User: The target is bacterial DNA topoisomerase IV subunit A: MIGLEQKDAPLMIKVAEPKKKLLVASEQGKGFIVTEEEVMAQTKGGKQILNPGKGKARVCVPVEGDHVAVIGTGRKLLVFPLDQIPDMKRGQGVTLQKYKGGTLSDAKTFTLAEGLSWQMGSKVRLEEDMTPWLGNRAGTGKLPPVGFPRSNVFGEV
The starting design is an 88-residue minibinder: QRRNVFFVFIPGLRILLIDVQPLNKKGKPITEKQLKRMRKALRKFFKEVGFPSLSDDDDDDDEDEDDKISILYDKTVDFLTKFLEEEQ

Computed backbone of the complex, before any changes:
């Protein structure tokens, strides 16, 4: 493989907020919660916080609310409480979701009582009741609500 | 005491902390509207200049990866500096 044509894009671009937290996860579906203060690098080369194993980092999203939704490329959606994810300074993290095929596609944190939202073209869809998808960390999940994007991502809102 | 800088998360390995203050010409924080434009412009910028692939399957020198990341860092600083100078 000679040509390294890369489709990689930045996972997160934001103004730093040292007391806020991030959920980071790899394609294998392992992740953890880290404070933004902990991820601050002192060199231009940056700071490695996630060991992605054989894959790449896939998710870097703000932690807000009390639950997380994870979805795989196999189109299985799982919701579980954020308190099942440890705070760590660095490492591989814990299994967020298991895949029979595919990898982690996206994750979004939210408040269960408010519902889960995602981008649909120029519009935002809100699903107010995510209880049918509620489970425990490291589950597989099930098909998302009808009409959920085929890209298996929530989008920036 | 508060530090306002940009994070750029590079897939594979690293979070970069780009040391550019997100301030407009008057020294005030950029608005959310300006931040959304900046994120869109940065994604286009990274697509045009090439976002380095950080493969860990290769036992090549980590020095080559650090050089590529340092070059990207400097280009990103230049880009953000120009963007902030042009925003009203």
């Amino acid at each position: 493989m000679i040509g390294l044509e890369q489709k990689d894009a930045p996972l997160m671009i934001k103004v730093a907020e040292p007391k806020k937290k991030l959920l980071v996860a790899s394609e294998q579906g392992k992740g953890f919660i880290v404070t933004e203060e902990e991820v601050m690098a002192q060199t231009k080369g940056g700071k490695q916080i996630l060991n992605p194993g054989k894959g790449k980092a896939r998710v870097c999203v703000p932690v807000e609310g009390d639950h997380v939704a994870v979805i795989g490329t196999g189109r299985k959606l799982l919701v579980f409480p954020l308190d099942q994810i440890p705070d760590m300074k660095r490492g591989q993290g814990v299994t967020l979701q298991k895949y029979k095929g595919g990898t982690l596609s996206d994750a979004k944190t939210f408040t269960l009582a408010e519902g889960l939202s995602w981008q649909m073209g120029s519009k935002v869809r809100l699903e107010e009741d995510m209880t049918p998808w509620l489970g425990n960390r490291a589950g597989t999940g099930k098909l998302p609500p009808v009409g959920f994007p085929r890209s298996n991502v929530f989008g920036e809102v | 005491q508060r530090r306002n800088v940009f994070f750029v998360f590079i897939p594979g390995l690293r979070i970069l902390l780009i040391d550019v203050q997100p301030l407009n010409k008057k020294g005030k924080p950029i608005t959310e509207k300006q931040l959304k434009r900046m994120r869109k412009a940065l994604r286009k910028f990274f697509k045009e200049v090439g976002f380095p692939s950080l493969s860990d399957d290769d036992d090549d020198d980590d020095e080559d990866e650090d050089d590529k990341i340092s070059i990207l860092y400097d280009k990103t600083v230049d880009f953000l500096t120009k963007f902030l100078e042009e925003e009203q």
How does it sit on the target?

Reply: All structures and outcomes here are computed predictions, untested by experiment. The binder's first strand pairs with a target strand: binder Val5 with target Ala16, Phe7 with Lys14, and Phe9 with Leu11 and Met12. In its second strand, Arg14 and Ile15 hydrogen-bond to the target's Gly45 and Lys47. Its first helix covers target Pro10, Ile13 and Val15, while its second helix meets target Lys44. This design is our initial template, the one that edits are made on and compared with.

User: Binder Leu17, in the second strand, rests against target Met40. What does Leu17→Gln do?

Reply: Predicted binding is about the same, so the template stays. The glutamine still touches Met40 and hydrogen-bonds to the backbone of target Ala41, but binder Phe7 loses target Lys14 and binder Leu35 loses target Val15. The gain and losses may cancel.

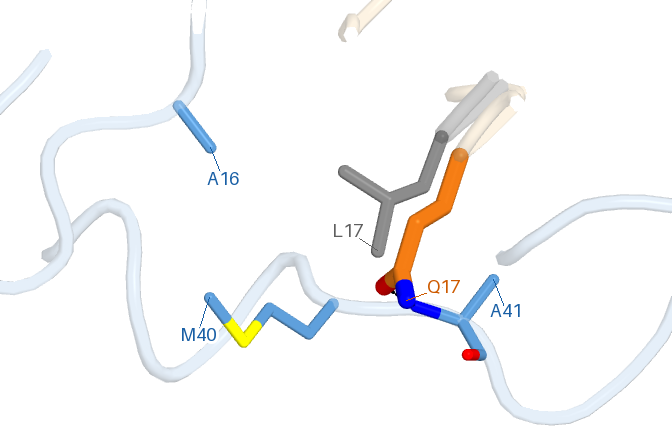
Leu17→Gln near target Ala16, Met40 and Ala41, with the old side chain gray, the new one orange and target residues blue. Here and below, any dashes link polar atoms that lie close in one sampled model; only those that persist from model to model count as bonds in the text.

User: And Ile69→Arg, in the second helix, where the isoleucine lies against target Gly45?

Reply: Expected binding hardly changes, and the edit is dropped. Arginine keeps the Gly45 contact, plausibly through the hydrocarbon part of its side chain. The binder repositions, with its Asn4 and Phe6 now pairing with target Ala16 and Lys14, to no net benefit.

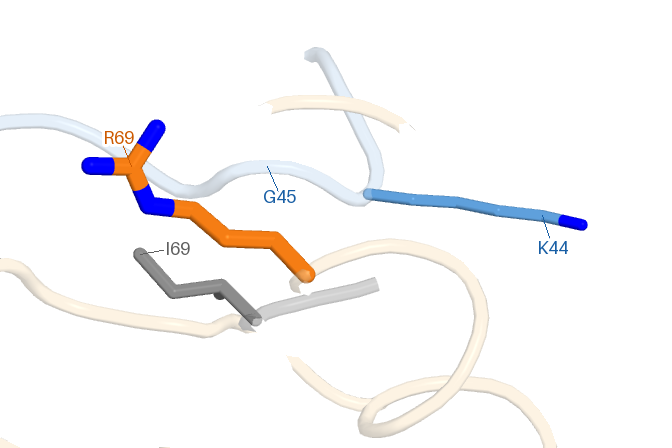
Ile69→Arg beside target Lys44 and Gly45.

User: What about Arg3→Lys with Val5→Arg? Binder Arg3 only grazes target Ala16, and Val5 bonds to it through the backbone.

Reply: This design is expected to be neither stronger nor weaker, so the template stands. Lys3 finds no lasting partner, and binder Leu35 leaves target Val15. Arg5 keeps the Ala16 bond, which needs no side-chain atoms.

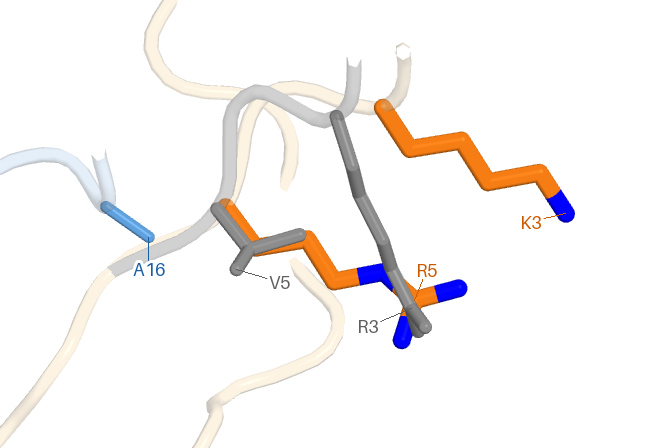
Arg3→Lys and Val5→Arg, with target Ala16.

User: Binder Phe83, in the second helix, has no persistent contact with the target. How does Phe83→Tyr fare?

Reply: It is expected to be a stronger binder and becomes the template. Tyr83 also stays clear of the target, though binder Arg14 gains contact with target Lys47. Any effect of the added hydroxyl is presumably indirect, and the contacts do not explain it.

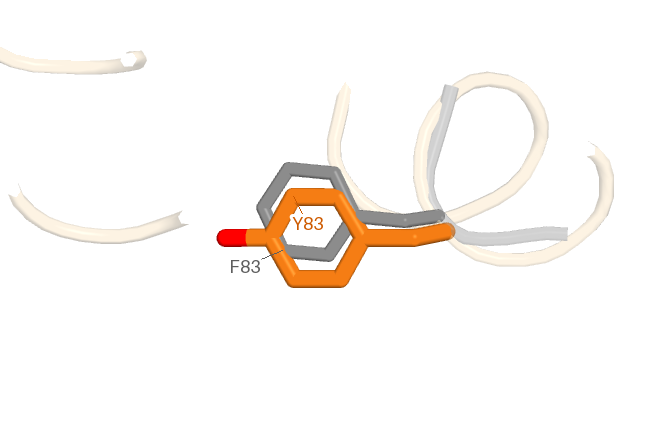
Phe83→Tyr, with no target residue near enough to draw.

User: Suppose Leu17→Gln is made on this template, again replacing the leucine against target Met40.

Reply: This time predicted binding is weaker, and leucine stays. Gln17 touches Met40 and bonds to the target's Ala41 backbone as before. A polar amide may be a poor trade beside methionine, but the contacts leave unclear why the two templates respond differently.

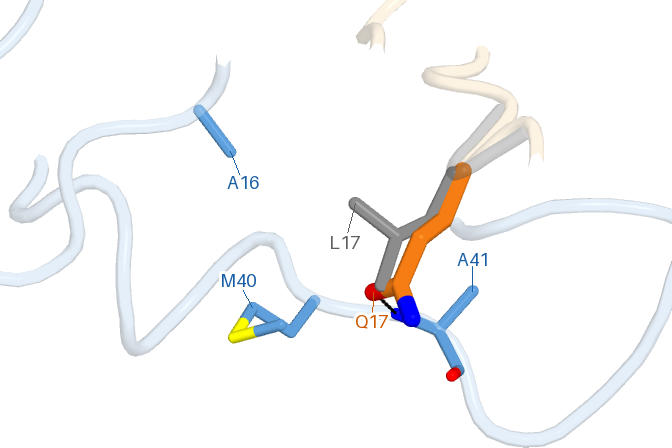
Leu17→Gln on the Tyr83 template, near target Ala16, Met40 and Ala41.

User: What happens with Val5→Ile, at the binder's backbone link to target Ala16?

Reply: The design is expected to be a weaker binder and is set aside. The link survives, but binder Arg14 loses touch with target Gly46 and Lys47. Size alone is an unlikely cause, since arginine was tolerated at position 5 in an earlier design.

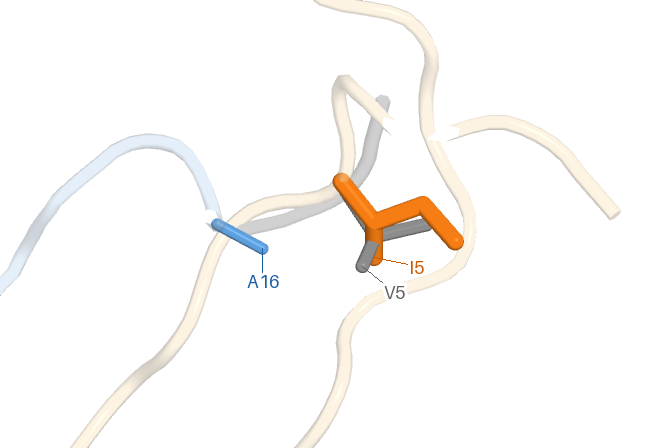
Val5→Ile next to target Ala16.

User: How about Phe7→Leu with Ile10→Gly? Binder Phe7 pairs with target Lys14 and touches it along with Ala16, Leu22 and Glu36. Ile10, in the following loop, has no regular partner.

Reply: Predicted binding is much stronger, and this becomes the template, retaining Tyr83. Leu7 lies against target Pro10 and Ile13, while Gly10 just brushes target Ala57. The first strand has slid by one residue, so binder Asn4, Phe6 and Val8 do the pairing, and Phe6 reaches target Met40. Binder Pro11 gains contact with target Lys56 and a backbone bond to Ala57, although binder Arg14 leaves target Gly46 and Lys47.

Glycine's flexibility may let the loop settle while leucine suits the new strand alignment, but neither edit can be credited alone. A similar slide with Ile69→Arg brought no gain, so sliding is probably not enough.

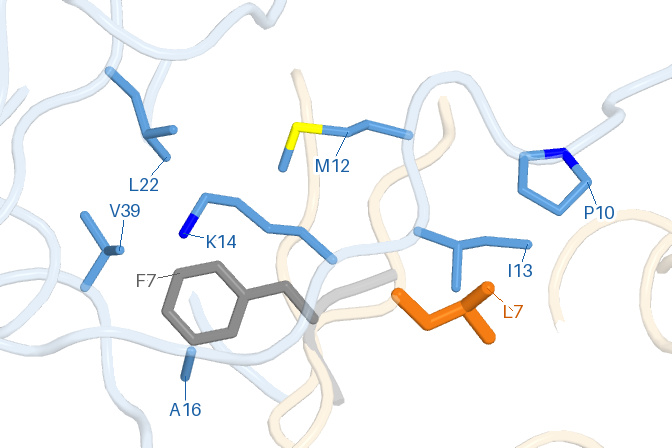
Phe7→Leu among target residues including Pro10, Ile13, Lys14 and Ala16.

User: Binder Phe9 now only skims target Ala9, Pro10 and Leu11, and binder Phe46 sits on that same proline. What of Phe9→Ile with Phe46→Leu?

Reply: A much weaker binder is expected, so both phenylalanines stay. Ile9 has no sustained target contact, while Leu46 still reaches Pro10. Binder Phe6 loses target Met40, Leu7 loses Pro10, and Gly12 loses its backbone bond to target Ile49. One or both rings may brace the binder's interface.

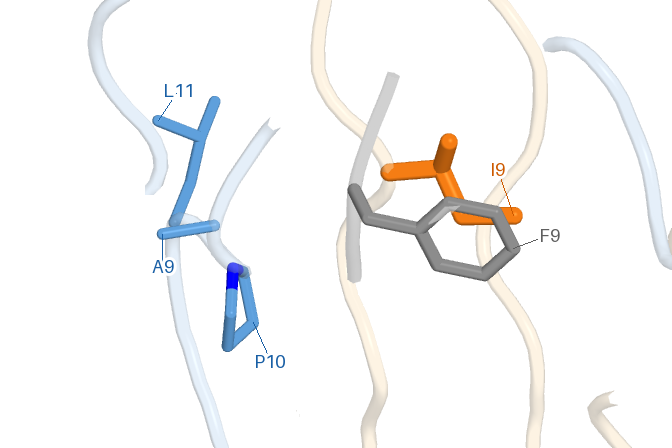
Phe9→Ile by target Ala9, Pro10 and Leu11.

User: Binder Val8 pairs with target Leu11 and Met12 and nestles against Met12 and Cys60. What does Val8→Ile give?

Reply: Predicted binding is far weaker, and valine is kept. Ile8 contacts target Pro10 and Ile13 instead, without the backbone pairing. Binder Phe6 also loses target Val39, and binder Arg14 its bond to target Gln48. The space by Met12 and Cys60 may be too tight for the extra carbon.

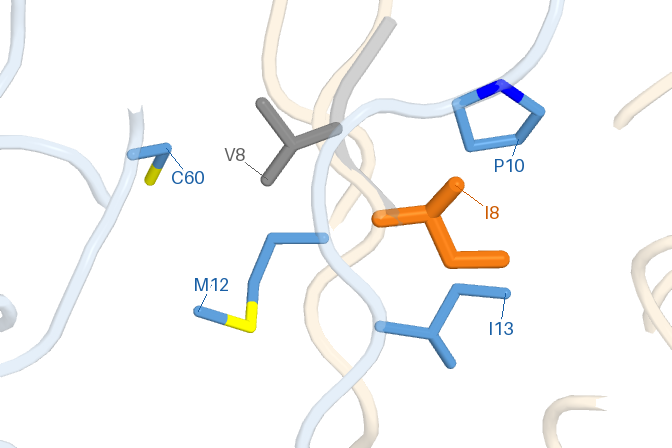
Val8→Ile with target Pro10, Met12, Ile13 and Cys60.

User: Consider Pro11→Gly with Leu13→Gly. Binder Pro11 touches target Lys56 and bonds to Ala57. Binder Leu13 bonds to target Ile49 and sits among Val24, Ile49, Leu50, Ala57 and Cys60.

Reply: This is expected to be a far weaker binder, leaving the template unchanged. The glycines make backbone bonds to target Ala57, Ile49 and Leu50, but the side-chain packing is gone. The binder moves, and its first strand slips back to the starting alignment. An emptied hydrophobic pocket and a looser loop could each contribute.

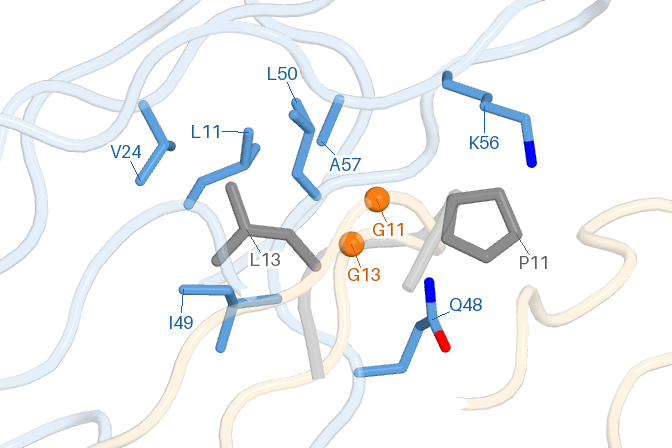
Pro11→Gly and Leu13→Gly amid target Val24, Ile49, Leu50, Lys56 and Ala57.

User: In the helices, binder Arg43 bonds to the backbone of target Pro10 and touches Ile13, while binder Tyr73 leans on target Lys44. What follows from Arg43→Ile with Tyr73→Gln?

Reply: Binding is predicted to be much weaker, so neither is adopted. Ile43 touches target Ala9 instead, and Gln73 has no stable contact. The binder shifts and the starting strand pairing returns. Isoleucine's side chain cannot donate a hydrogen bond, and glutamine offers lysine no ring to lie against; either loss might be responsible.

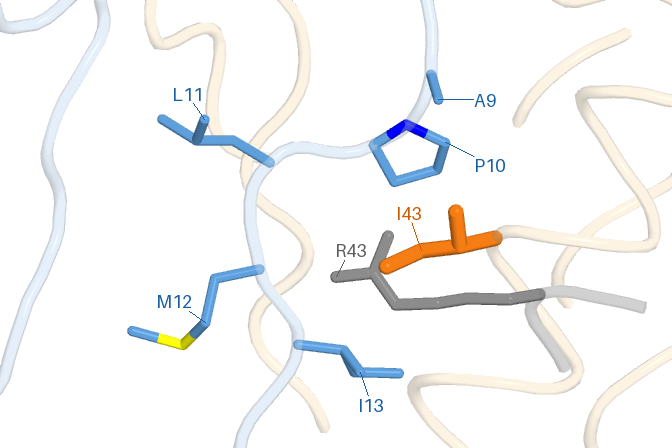
Arg43→Ile near target Ala9, Pro10 and Ile13.

User: What about Pro11→Gly alone, replacing the proline that meets target Lys56 and Ala57?

Reply: Here too the design is expected to be a much weaker binder, and proline stays. Gly11 bonds to the backbone of target Ala9 instead, the binder moves, and its first strand reverts. Proline's rigid ring probably holds the loop toward Ala57. This also means the earlier double glycine design cannot tell us what binder Leu13 is worth.

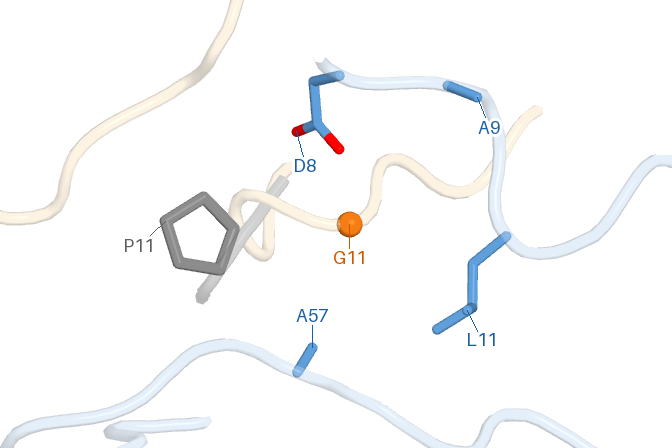
Pro11→Gly with target Asp8, Ala9, Leu11 and Ala57, the old binder overlaid on the new pose.

User: Binder Ile15 fits against target Val39 and Ile49 and pairs with Lys47. How does Ile15→Asp do?

Reply: Predicted binding is far weaker, so isoleucine remains. Aspartate keeps the pairing and adds hydrogen bonds to the backbone of target Ala41 and Lys47, but loses the hydrophobic contacts. The binder reorients, again with the starting strand alignment. The new bonds probably cannot repay the cost of placing a charge on a nonpolar patch.

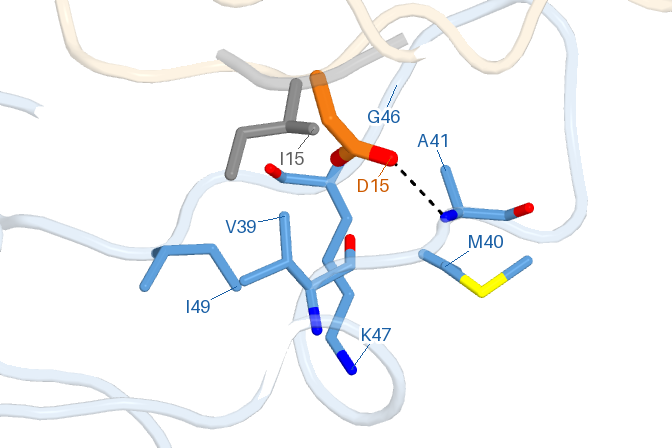
Ile15→Asp among target Val39, Ala41, Lys47 and Ile49.

User: And Val5→Tyr? In this template, binder Val5 has only glancing contact with target Ile13 through Ala16.

Reply: It is expected to be a far weaker binder and is not kept. Tyr5 takes the backbone bond to target Ala16 from binder Asn4, and binder Leu7 replaces Phe6 opposite target Lys14. The ring may favor the starting alignment, which appears to suit this template poorly.

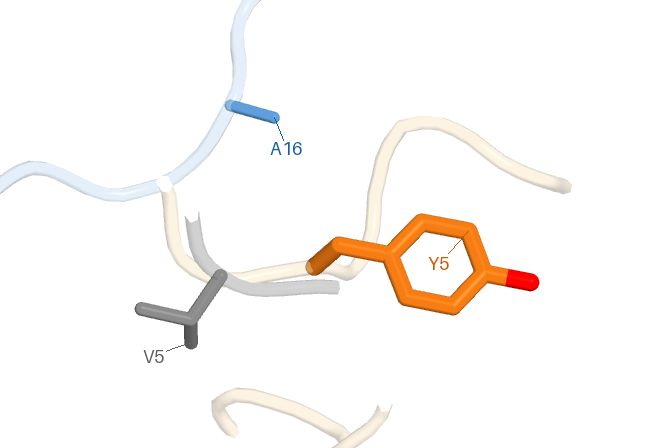
Val5→Tyr by target Ala16, with the old binder superimposed on the new pose.

User: What comes of Phe9→Met with Pro11→Ala? Binder Phe9 lightly contacts target Ala9 through Leu11, and Pro11 meets target Lys56 and Ala57.

Reply: Predicted binding is much weaker, and the template holds. Ala11 keeps the Ala57 bond but not the Lys56 contact. Met9 pairs with target Leu11 and Met12 and touches Cys60, while binder Val8 loses its Met12 bond. Competition for Val8's place could be the cause, as could losing proline's stiffness.

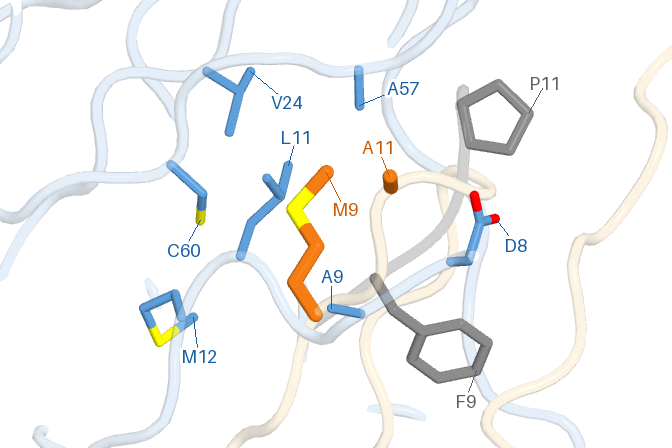
Phe9→Met and Pro11→Ala near target Leu11, Met12, Ala57 and Cys60, with the old binder laid over the new pose.

User: Binder Arg14 hydrogen-bonds to target Gly45 and Gln48. Binder Arg39 touches target Ile13, bonds to its backbone and forms a salt bridge with Glu156. What about Arg14→Gln with Arg39→Leu?

Reply: The expectation is a much weaker binder, so both arginines stay. Gln14 rests against target Gly46 and Gln48, and Leu39 against target Ile13 and Lys14, with none of those polar bonds. Binder Leu13 also loses its bond to target Ile49. Simple contact seems a poor substitute for arginine's bonding, though the two edits cannot be separated.

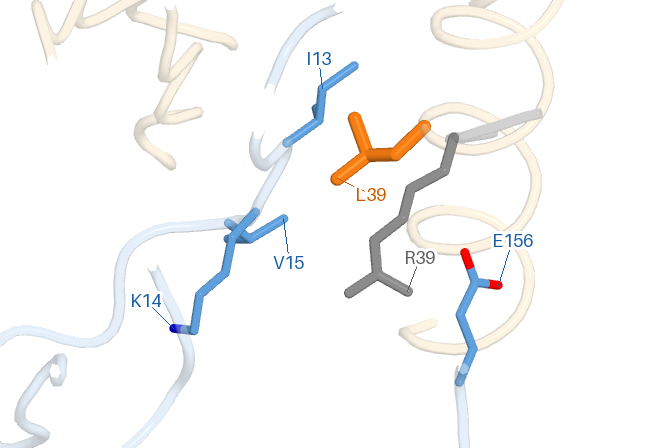
Arg39→Leu with target Ile13, Lys14, Val15 and Glu156.

User: And Phe9→Leu with Arg14→Leu, replacing the ring that skims target Ala9 through Leu11 and the arginine bonded to target Gly45 and Gln48?

Reply: Predicted binding is again far weaker, and the edits are discarded. Leu14 merely touches target Gly46. Leu9 pairs with target Leu11 and Met12 and contacts Met12 and Cys60, displacing binder Val8 from Met12. Lost hydrogen bonds or disturbed strand pairing could account for it.

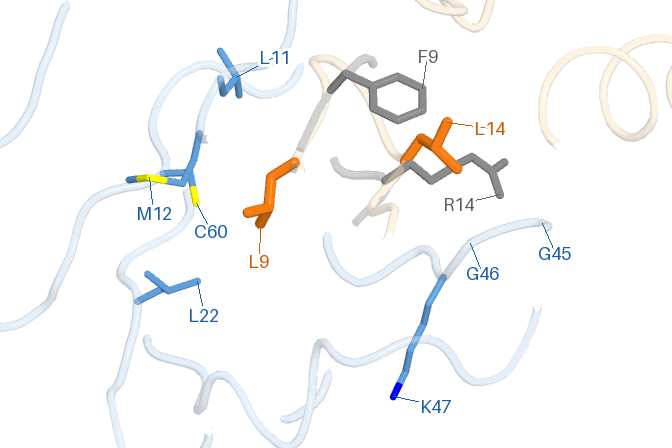
Phe9→Leu and Arg14→Leu with target Leu11, Met12, Gly45, Gly46 and Cys60.

User: Which design is best overall?

Reply: The one carrying Phe7→Leu, Ile10→Gly and Phe83→Tyr, which is expected to be a much stronger binder than the start and has a confidently modelled interface: QRRNVFLVFGPGLRILLIDVQPLNKKGKPITEKQLKRMRKALRKFFKEVGFPSLSDDDDDDDEDEDDKISILYDKTVDFLTKYLEEEQ

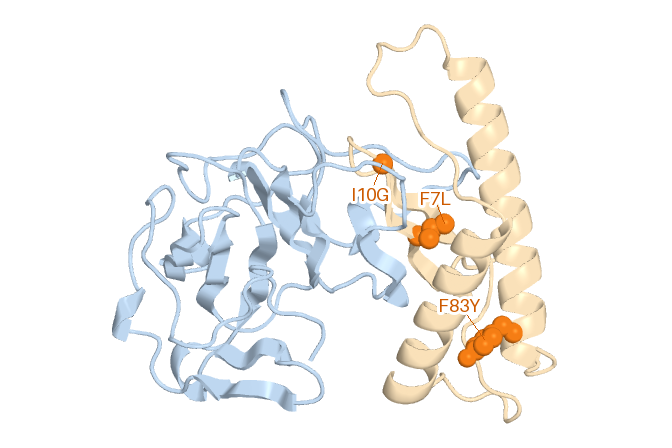
The final complex, with the target pale blue, the binder pale orange and side chains that differ from the start as orange spheres.

User: What does this target want from a binder?

Reply: The predictions favor a strand paired to the target's Leu11 to Ala16 stretch through binder positions 4, 6 and 8, with a compact valine at 8. They favor Leu7 with Gly10, a rigid proline at 11, and a hydrophobic side chain at 15 against target Val39 and Ile49. Binder Leu17 suits target Met40, and Tyr83 helps for unclear reasons.

Binder Phe6 and Leu13 fill hydrophobic patches, Phe46 and Tyr73 cover target Pro10 and Lys44, and arginines at 14, 39 and 43 supply hydrogen bonds, though no edit isolates any of these.

The predictions argue against isoleucine or tyrosine at binder position 5, isoleucine at 8, glycine at 11 and a negative charge at 15. Replacing binder Phe9 also looks risky, although it was only ever changed alongside another residue.